The target was a putative ferredoxin-2 from Entamoeba.

Target sequence: MSKVYHTDGKTITVNTDYCIGCGACVDICPTGVLDIVNKKSTPVNIDNCCKCRECTRVCPVDALTVD

Starting antibody Fv, with VH and VL each numbered sequentially: VH: EVQLVESGGGLVQPGGSLRLSCAASGFTFRIFKMNWVRQAPGKGLEWVGEIKSRPKDYTTHYAESVKGRFTISRDDSKNSLYLQMNSLKTEDTAVYYCARFFAYSPRYGNLDLEGDPWGQGTTVTVSS VL: DIVMTQTPLSLSVTPGQPASISCKSSQSLLLSNRFTLLNWVLQKPGQSPQRLIYEASYRDSGVPDRFSGSGSGTDFTLKISRVEAEDVGVYYCMQNLDLYTFGQGTKLEIK

Co-folded model of the target and the binder:
């Protein structure tokens, strides 16, 4: 149901049941953390995450959480 | 085909209450945040409020003009969105629309997704 | 609250001529220097609203290419290169940076 990605001090949760693969989160991320992999938003460079949460703001289906 | 159908509008006196419903079909309702928008006679569009989906605990936000008087809820098992309106004022007279808003990424534009569907609206008249 | 101001509020256009509608926001709608959270919505007579443009300049599916959006920051423009009879209605800009706010609307008529 959800995929959890973790690195030291950062956690990104992607609810894959909700994600529609629209790519808004990929384009908004300033540090290149996310990509569309297998039609779903995927943290491919989680170490780059700055925890700005812009990706969660643009998500139409509330599929992303950044802690 | 994506459809949103509002119902429950009618005539009510100031201070009264009314509950609107919006029935969704043709898309996976439960994953989307949903919105209410209203339009007073001869006036422009006014956003009323939003409700998020389950991963965000169905959190709601409201326009200042309705905060404390209106409550948005949803029942994902029935593909339904609701607007409970209390302490109605004549200023609340409007056509009420439910709508699904979302943005595409420009890089992924022209995805084979339905646009931003709006319902046909239901009319609420608050008059003494 | 982000205030959206449209000009003109009414516009009368001869068929085949261009039209231009301005929208100004009280704050920048540019998120993270990449994402401009401005939309254009059309309500045709007797119909429900429909989105035409998202992210300031991208047309929704099925929207004719005579419609174009431009601008960034606080100043936005919707242009119709050649107005047709089916383009009549009220055009709204809408911001979605901080909840949602609509402009006052611009009524487009054929003269």
């Amino acid at each position: 149901m959800s995929k959890v990605y973790h690195t030291d001090g950062k956690t990104i949760t992607v609810n894959t049941d909700y994600c529609i693969g629209c790519g808004a989160c990929v384009d908004i991320c300033p540090t290149g953390v996310l990509d569309i992999v297998n039609k779903k938003s995927t943290p491919v460079n989680i170490d780059n995450c700055c925890k700005c949460r812009e990706c969660t703001r643009v998500c139409p289906v509330d599929a992303l959480t950044v802690d | 085909e994506v459809q949103l159908v509002e119902s429950g509008g009618g005539l009510v006196q100031p201070g009264g209450s009314l509950r609107l419903s919006c029935a969704a079909s043709g898309f996976t309702f439960r994953i989307f945040k949903m919105n209410w928008v209203r339009q007073a006679p001869g006036k422009g569009l006014e956003w009323v409020g939003e409700i998020k989906s389950r991963p965000k605990d169905y959190t709601t936000h409201y326009a200042e003009s309705v905060k404390g008087r209106f409550t948005i809820s949803r029942d994902d098992s029935k593909n339904s969105l609701y607007l409970q309106m209390n302490s109605l004022k004549t200023e609340d007279t409007a056509v009420y629309y439910c709508a699904r808003f979302f943005a595409y990424s420009p890089r992924y534009g022209n995805l084979d997704l339905e646009g931003d569907p709006w319902g046909q609206g239901t009319t609420v008249t608050v008059s003494s | 609250d982000i205030v959206m101001t449209q000009t003109p509020l009414s516009l009368s256009v001869t068929p085949g001529q261009p039209a231009s509608i301005s929208c100004k926001s009280s704050q920048s709608l540019l998120l993270s220097n990449r994402f401009t959270l401005l939309n254009w919505v059309l309500q045709k007579p007797g119909q429900s609203p429909q989105r035409l443009i998202y992210e300031a300049s991208y047309r929704d599916s099925g929207v004719p290419d005579r419609f174009s959006g431009s601008g960034s920051g606080t100043d936005f423009t919707l242009k119709i290169s050649r107005v047709e009879a089916e383009d009549v209605g009220v055009y709204y800009c809408m911001q979605n940076l901080d909840l949602y706010t609509f402009g006052q609307g611009t009524k487009l008529e054929i003269k």

All structures and binding outcomes here were predicted by computation, and none came from an assay.

The first mutant changed VH arginine 30 to phenylalanine and VH phenylalanine 32 to methionine. With both in place, predicted binding was weaker than for the starting design, which remained the baseline. VH Arg30 had only grazed target Tyr18, while VH Phe32 had rested against target Val61. The mutant could not be placed reliably on the target. Losing the ring beside Val61 may have mattered, but the swaps were not tested separately.

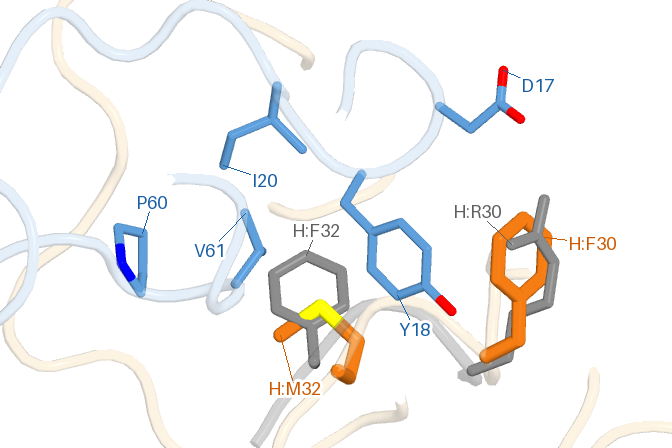
VH Arg30 to Phe and Phe32 to Met near target Tyr18, Pro60 and Val61, with old side chains gray, new ones orange and target residues blue. These views use one predicted model apiece and draw its polar contacts as dashes; the text goes by what most predictions agree on, which may be fewer bonds.

The second mutant changed VH glycine 115 to threonine. Our model estimated that this left binding about the same, and the baseline stood. Neither residue at this CDR-H3 position kept a steady contact with the target.

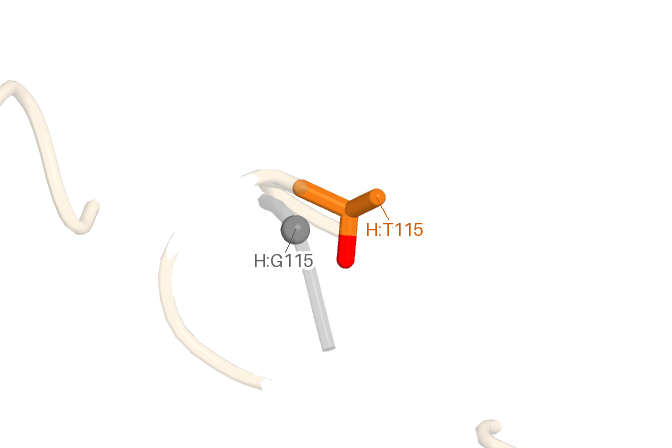
VH Gly115 to Thr, with no target residue close enough to draw.

Changing VL phenylalanine 35 to tyrosine and VL leucine 97 to arginine yielded a binder predicted to grip the target more firmly than the baseline. VL Phe35 had packed against target Ala24, Ile28 and Val58, whereas the tyrosine lay against Asp27 and Ile28. VL Arg97 preserved the hydrogen bond from its own backbone to target Arg57. Among shifts elsewhere, VH Lys33 gained a bond to that arginine's backbone. A hydroxylated ring may suit the polar edge of this nonpolar patch, though neither swap could be credited alone. Both entered the baseline.

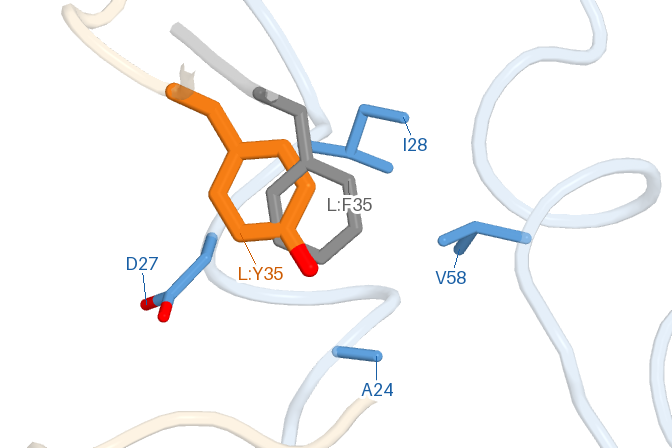
VL Phe35 to Tyr beside target Ala24, Asp27, Ile28 and Val58.

With VH isoleucine 31 changed to proline and VH serine 105 to threonine, modelled binding was far weaker than for the baseline. VH Ile31 had leaned on target Tyr18 and Val61. VH Ser105 had fitted against target Gly23, hydrogen bonding to Asp27 and, backbone to backbone, to Cys22. No dependable pose emerged. Proline may have distorted CDR-H1, or threonine's extra methyl may have crowded a close fit. Both were dropped.

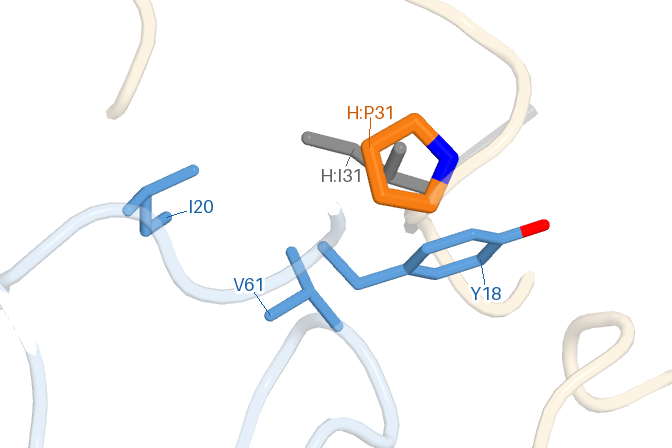
VH Ile31 to Pro beside target Tyr18, Ile20 and Val61.

Next came VH serine 53 to aspartate with VL asparagine 33 to glutamine. Our model estimated that the pair greatly diminished binding, and it was discarded. VH Ser53 had hydrogen bonded to target Asp62 and the backbone of Val61, while VL Asn33 had no lasting contact. The mutant's placement was uncertain. Repulsion between the new carboxylate and target Asp62 was a plausible cause, although the VL swap could not be excluded.

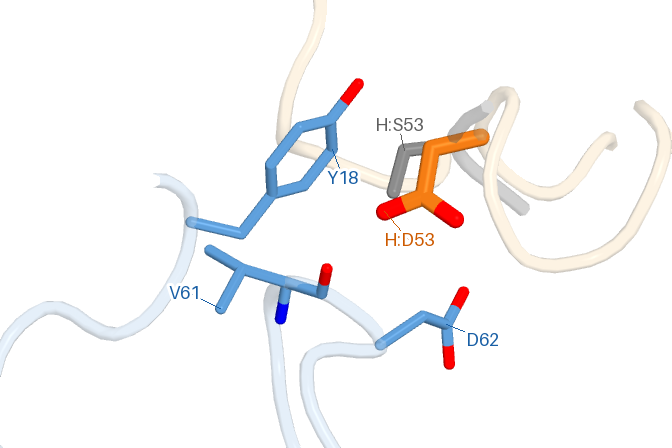
VH Ser53 to Asp beside target Tyr18, Val61 and Asp62.

VH glycine 115 to threonine, now made alongside VL Tyr35 and Arg97, yielded a binder expected to hold the target more firmly than the baseline. Again neither residue touched the target consistently, so the contacts did not explain the result. Threonine might have restrained CDR-H3 in a way that helped only with the altered VL, or the difference might have reflected variation between predictions. The swap joined the baseline.

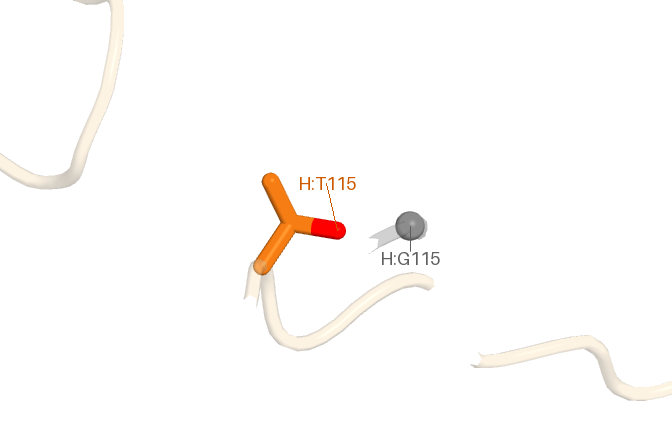
VH Gly115 to Thr, with the old binder laid onto the new pose and no target residue near enough to draw.

With VH lysine 33 changed to arginine and VH tyrosine 104 to glutamate, computed binding was about the same as for the baseline. Arginine preserved lysine's salt bridge to target Asp62 and its bonds to the backbone of Arg57, Cys59 and Pro60, and also reached the Thr56 backbone. VH Tyr104 had covered target Gly21 and Cys22, but glutamate met only Cys22. The swaps may each have been neutral or may have offset one another. Neither was kept.

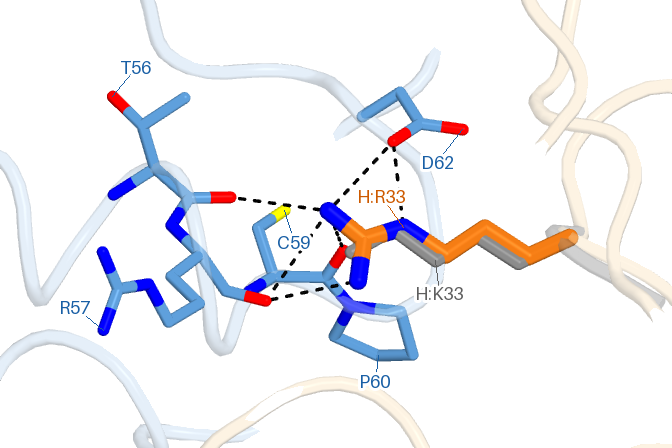
VH Lys33 to Arg beside target Thr56, Arg57, Cys59, Pro60 and Asp62.

The next swap was VH proline 106 to glutamine. Our model estimated that it sharply reduced binding, so proline stayed. Proline had merely brushed target Asp27, and glutamine found no steady partner. Elsewhere, VH Tyr104 left target Cys22 and VL Ser32 lost its bond to the target Asp27 backbone, although VH Leu111 gained packing on target Ile20 and Cys22. The rigid proline ring probably served to shape CDR-H3 for its neighbours.

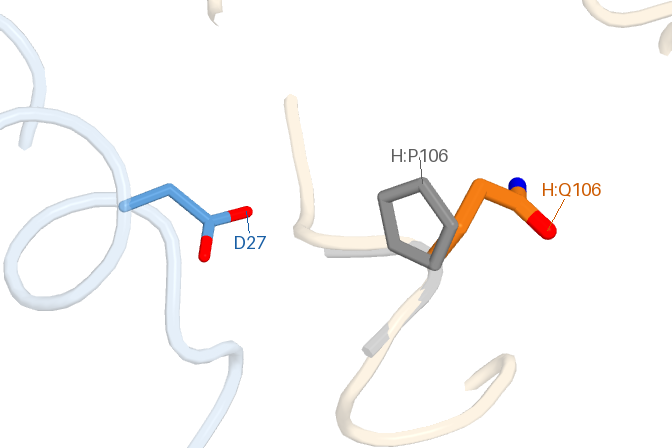
VH Pro106 to Gln near target Asp27.

Changing VH lysine 52 to arginine gave a binder predicted to grip less firmly than the baseline. Lysine had simply packed against target Asp62. Arginine added a salt bridge there and a bond to the target Thr56 backbone. However, VH Lys33 lost its own bridge to Asp62 and its bond to the target Cys59 backbone, and VH Ser53 released the target Val61 backbone. The bulkier cation apparently competed with an established network, and it was not retained.

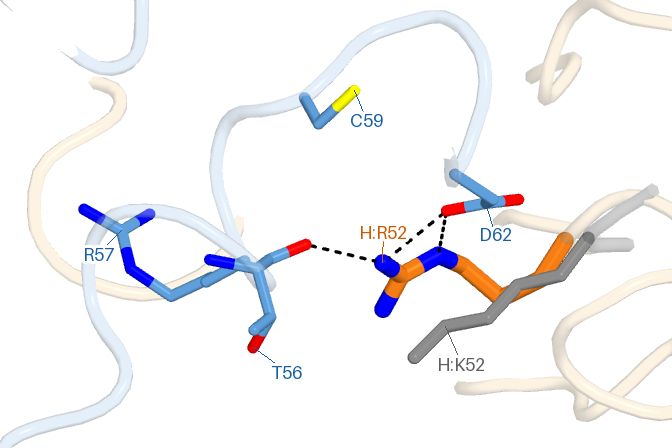
VH Lys52 to Arg beside target Thr56, Arg57, Cys59 and Asp62.

With VH isoleucine 31 to proline as the only swap, predicted binding was far weaker than for the baseline. Isoleucine had packed against target Tyr18 and Val61, whereas the mutant gave no trustworthy pose and was rejected. Proline was therefore damaging without any change at VH Ser105, perhaps because it offered less nonpolar surface and constrained the loop backbone.

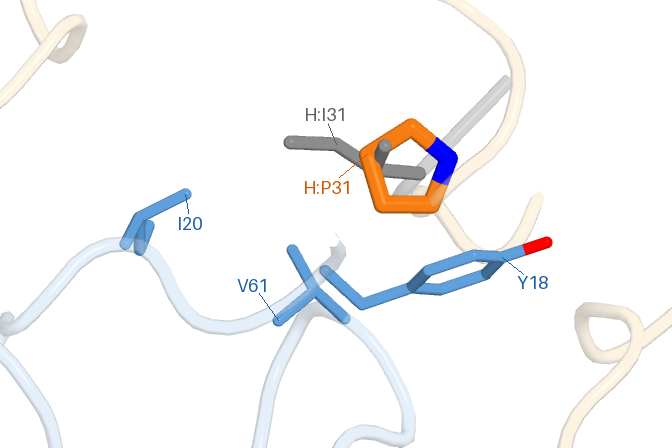
VH Ile31 to Pro, shown with target Tyr18, Ile20 and Val61.

Another mutant combined VH arginine 107 to aspartate with VL arginine 97 to tyrosine. Our model estimated that these greatly diminished binding, and both arginines stayed. VH Arg107 had formed a salt bridge with target Asp27, where aspartate now set like charges together. In this baseline, VL Arg97 bridged to target Glu54 despite lying near the positive Arg57. Tyrosine kept only the backbone bond to Arg57. Either lost charge pair, or the new repulsion, could have contributed.

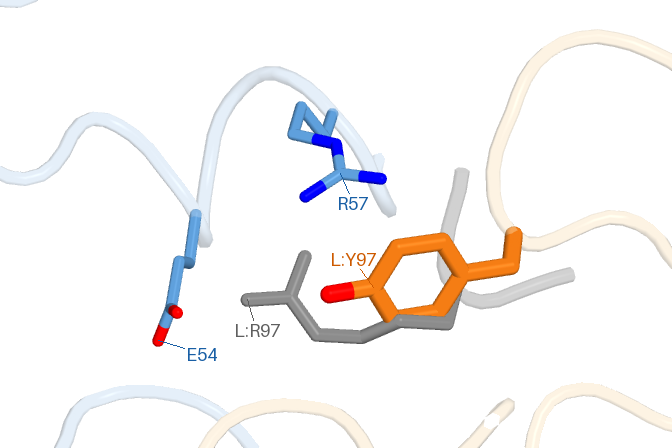
VL Arg97 to Tyr beside target Glu54 and Arg57.

Changing VH tyrosine 108 to glycine yielded a binder modelled as gripping far less firmly than the baseline. Tyrosine had lain across target Gly23, Val26 and Ile36 and hydrogen bonded to Asp35. Glycine, lacking a side chain, maintained none of this, and VH Tyr104 also lost target Cys22. The swap probably both uncovered a nonpolar patch and loosened the loop. It was dropped.

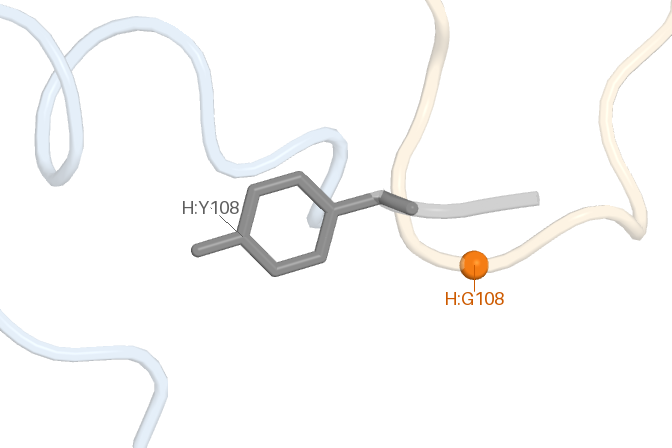
VH Tyr108 to Gly, with the old binder laid onto the new pose and no target residue within drawing range.

With VH phenylalanine 102 changed to leucine and VH serine 105 to glycine, computed binding was much weaker than for the baseline. VH Phe102 had spanned target Ile20, Cys22 and Pro60, and VH Ser105 had engaged target Cys22, Gly23 and Asp27. The new contacts could not be modelled with confidence. Leucine may have covered less surface, and glycine offered no hydroxyl for Asp27, but their effects could not be separated. Neither was carried forward.

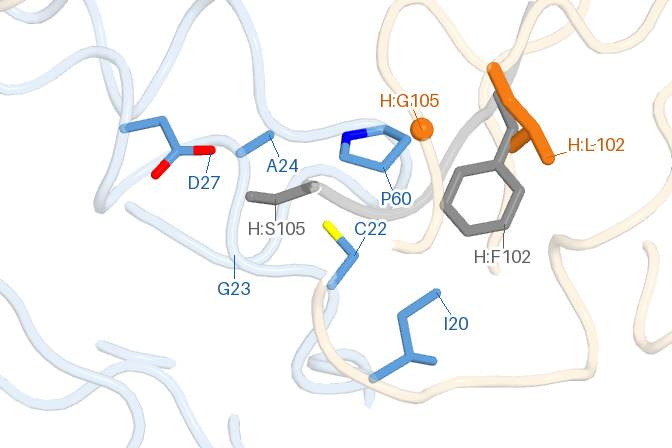
VH Phe102 to Leu and Ser105 to Gly, laid onto the earlier design's pose near target Ile20, Cys22, Gly23, Asp27 and Pro60.

VH lysine 56 to asparagine was then paired with VL arginine 97 to alanine. Our model estimated a large loss of binding, and the baseline stood. VH Lys56 had stretched along target Asp62 to bond with Thr65 and the Leu64 backbone, while VL Arg97 had paired with target Glu54. No convincing pose was found. Both replacements were shorter and uncharged, so lost reach or charge at either site could have been responsible.

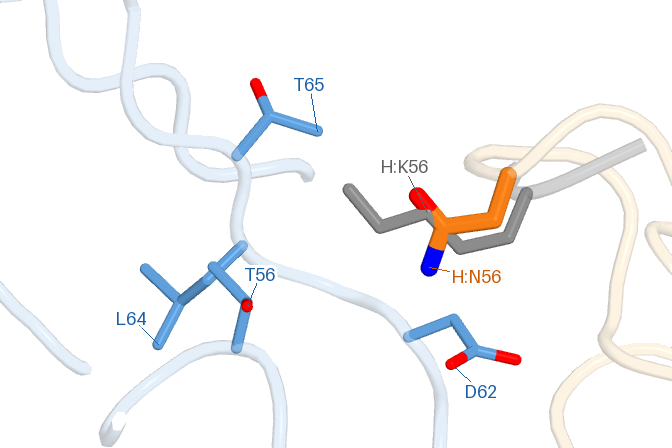
VH Lys56 to Asn near target Thr56, Asp62, Leu64 and Thr65.

Changing VH tyrosine 108 to asparagine produced a binder predicted to hold the target far less firmly than the baseline. In place of tyrosine's contacts with target Gly23, Val26, Asp35 and Ile36, asparagine only skimmed Gly21. VH Tyr104 and Ser105 also lost contacts around target Cys22 and Gly23. Together with the glycine mutant, this suggested that the site needed tyrosine's bulk and reach, which a small polar group could not supply. Tyrosine stayed.

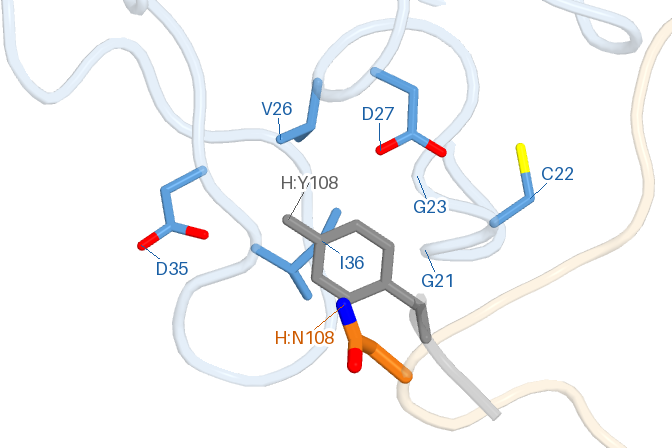
VH Tyr108 to Asn near target Gly21, Gly23, Val26, Asp35 and Ile36.

The best design carried VL Tyr35, VL Arg97 and VH Thr115. Its predicted binding was far better than that of the starting design, with moderate confidence in the modelled interface.

Final sequence: VH: EVQLVESGGGLVQPGGSLRLSCAASGFTFRIFKMNWVRQAPGKGLEWVGEIKSRPKDYTTHYAESVKGRFTISRDDSKNSLYLQMNSLKTEDTAVYYCARFFAYSPRYGNLDLETDPWGQGTTVTVSS VL: DIVMTQTPLSLSVTPGQPASISCKSSQSLLLSNRYTLLNWVLQKPGQSPQRLIYEASYRDSGVPDRFSGSGSGTDFTLKISRVEAEDVGVYYCMQNRDLYTFGQGTKLEIK

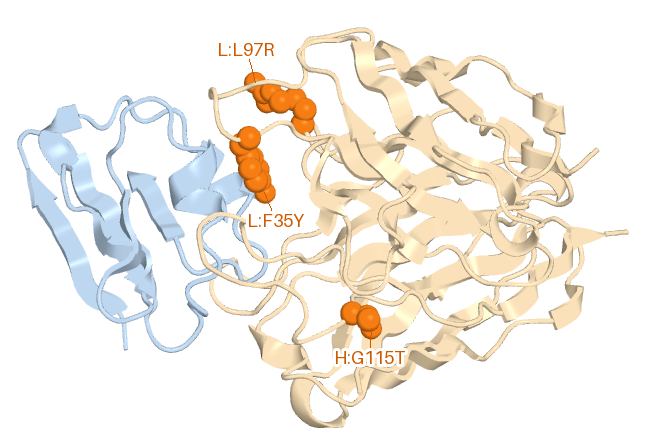
The whole final complex, with the target pale blue, the binder pale orange and side chains that differ from the start as orange spheres.

Overall, the predictions favored positive side chains facing the target's acids: VH Lys33 at Asp62, VH Arg107 at Asp27 and VL Arg97 at Glu54. Around target Asp62, they favored an intact network that included lysine at VH 52, the small neutral VH Ser53 and the long VH Lys56. Nonpolar target patches suited branched or aromatic side chains, with VH Ile31 on Tyr18 and Val61, VH Phe102 on Ile20 and Pro60, VH Tyr108 on Val26 and Ile36, and VL Tyr35 on Ile28. VH Ser105 supplied a compact hydrogen bonding group, and VH Pro106 and Thr115 may have helped through loop shape.

Single swaps supported VH Ile31, Lys52, Pro106 and Tyr108 most directly, while the other contact preferences rested on paired swaps. The predictions disfavored proline at VH 31, arginine at VH 52, glutamine at VH 106, small residues at VH 108 and, less certainly, new acids beside target Asp27 or Asp62.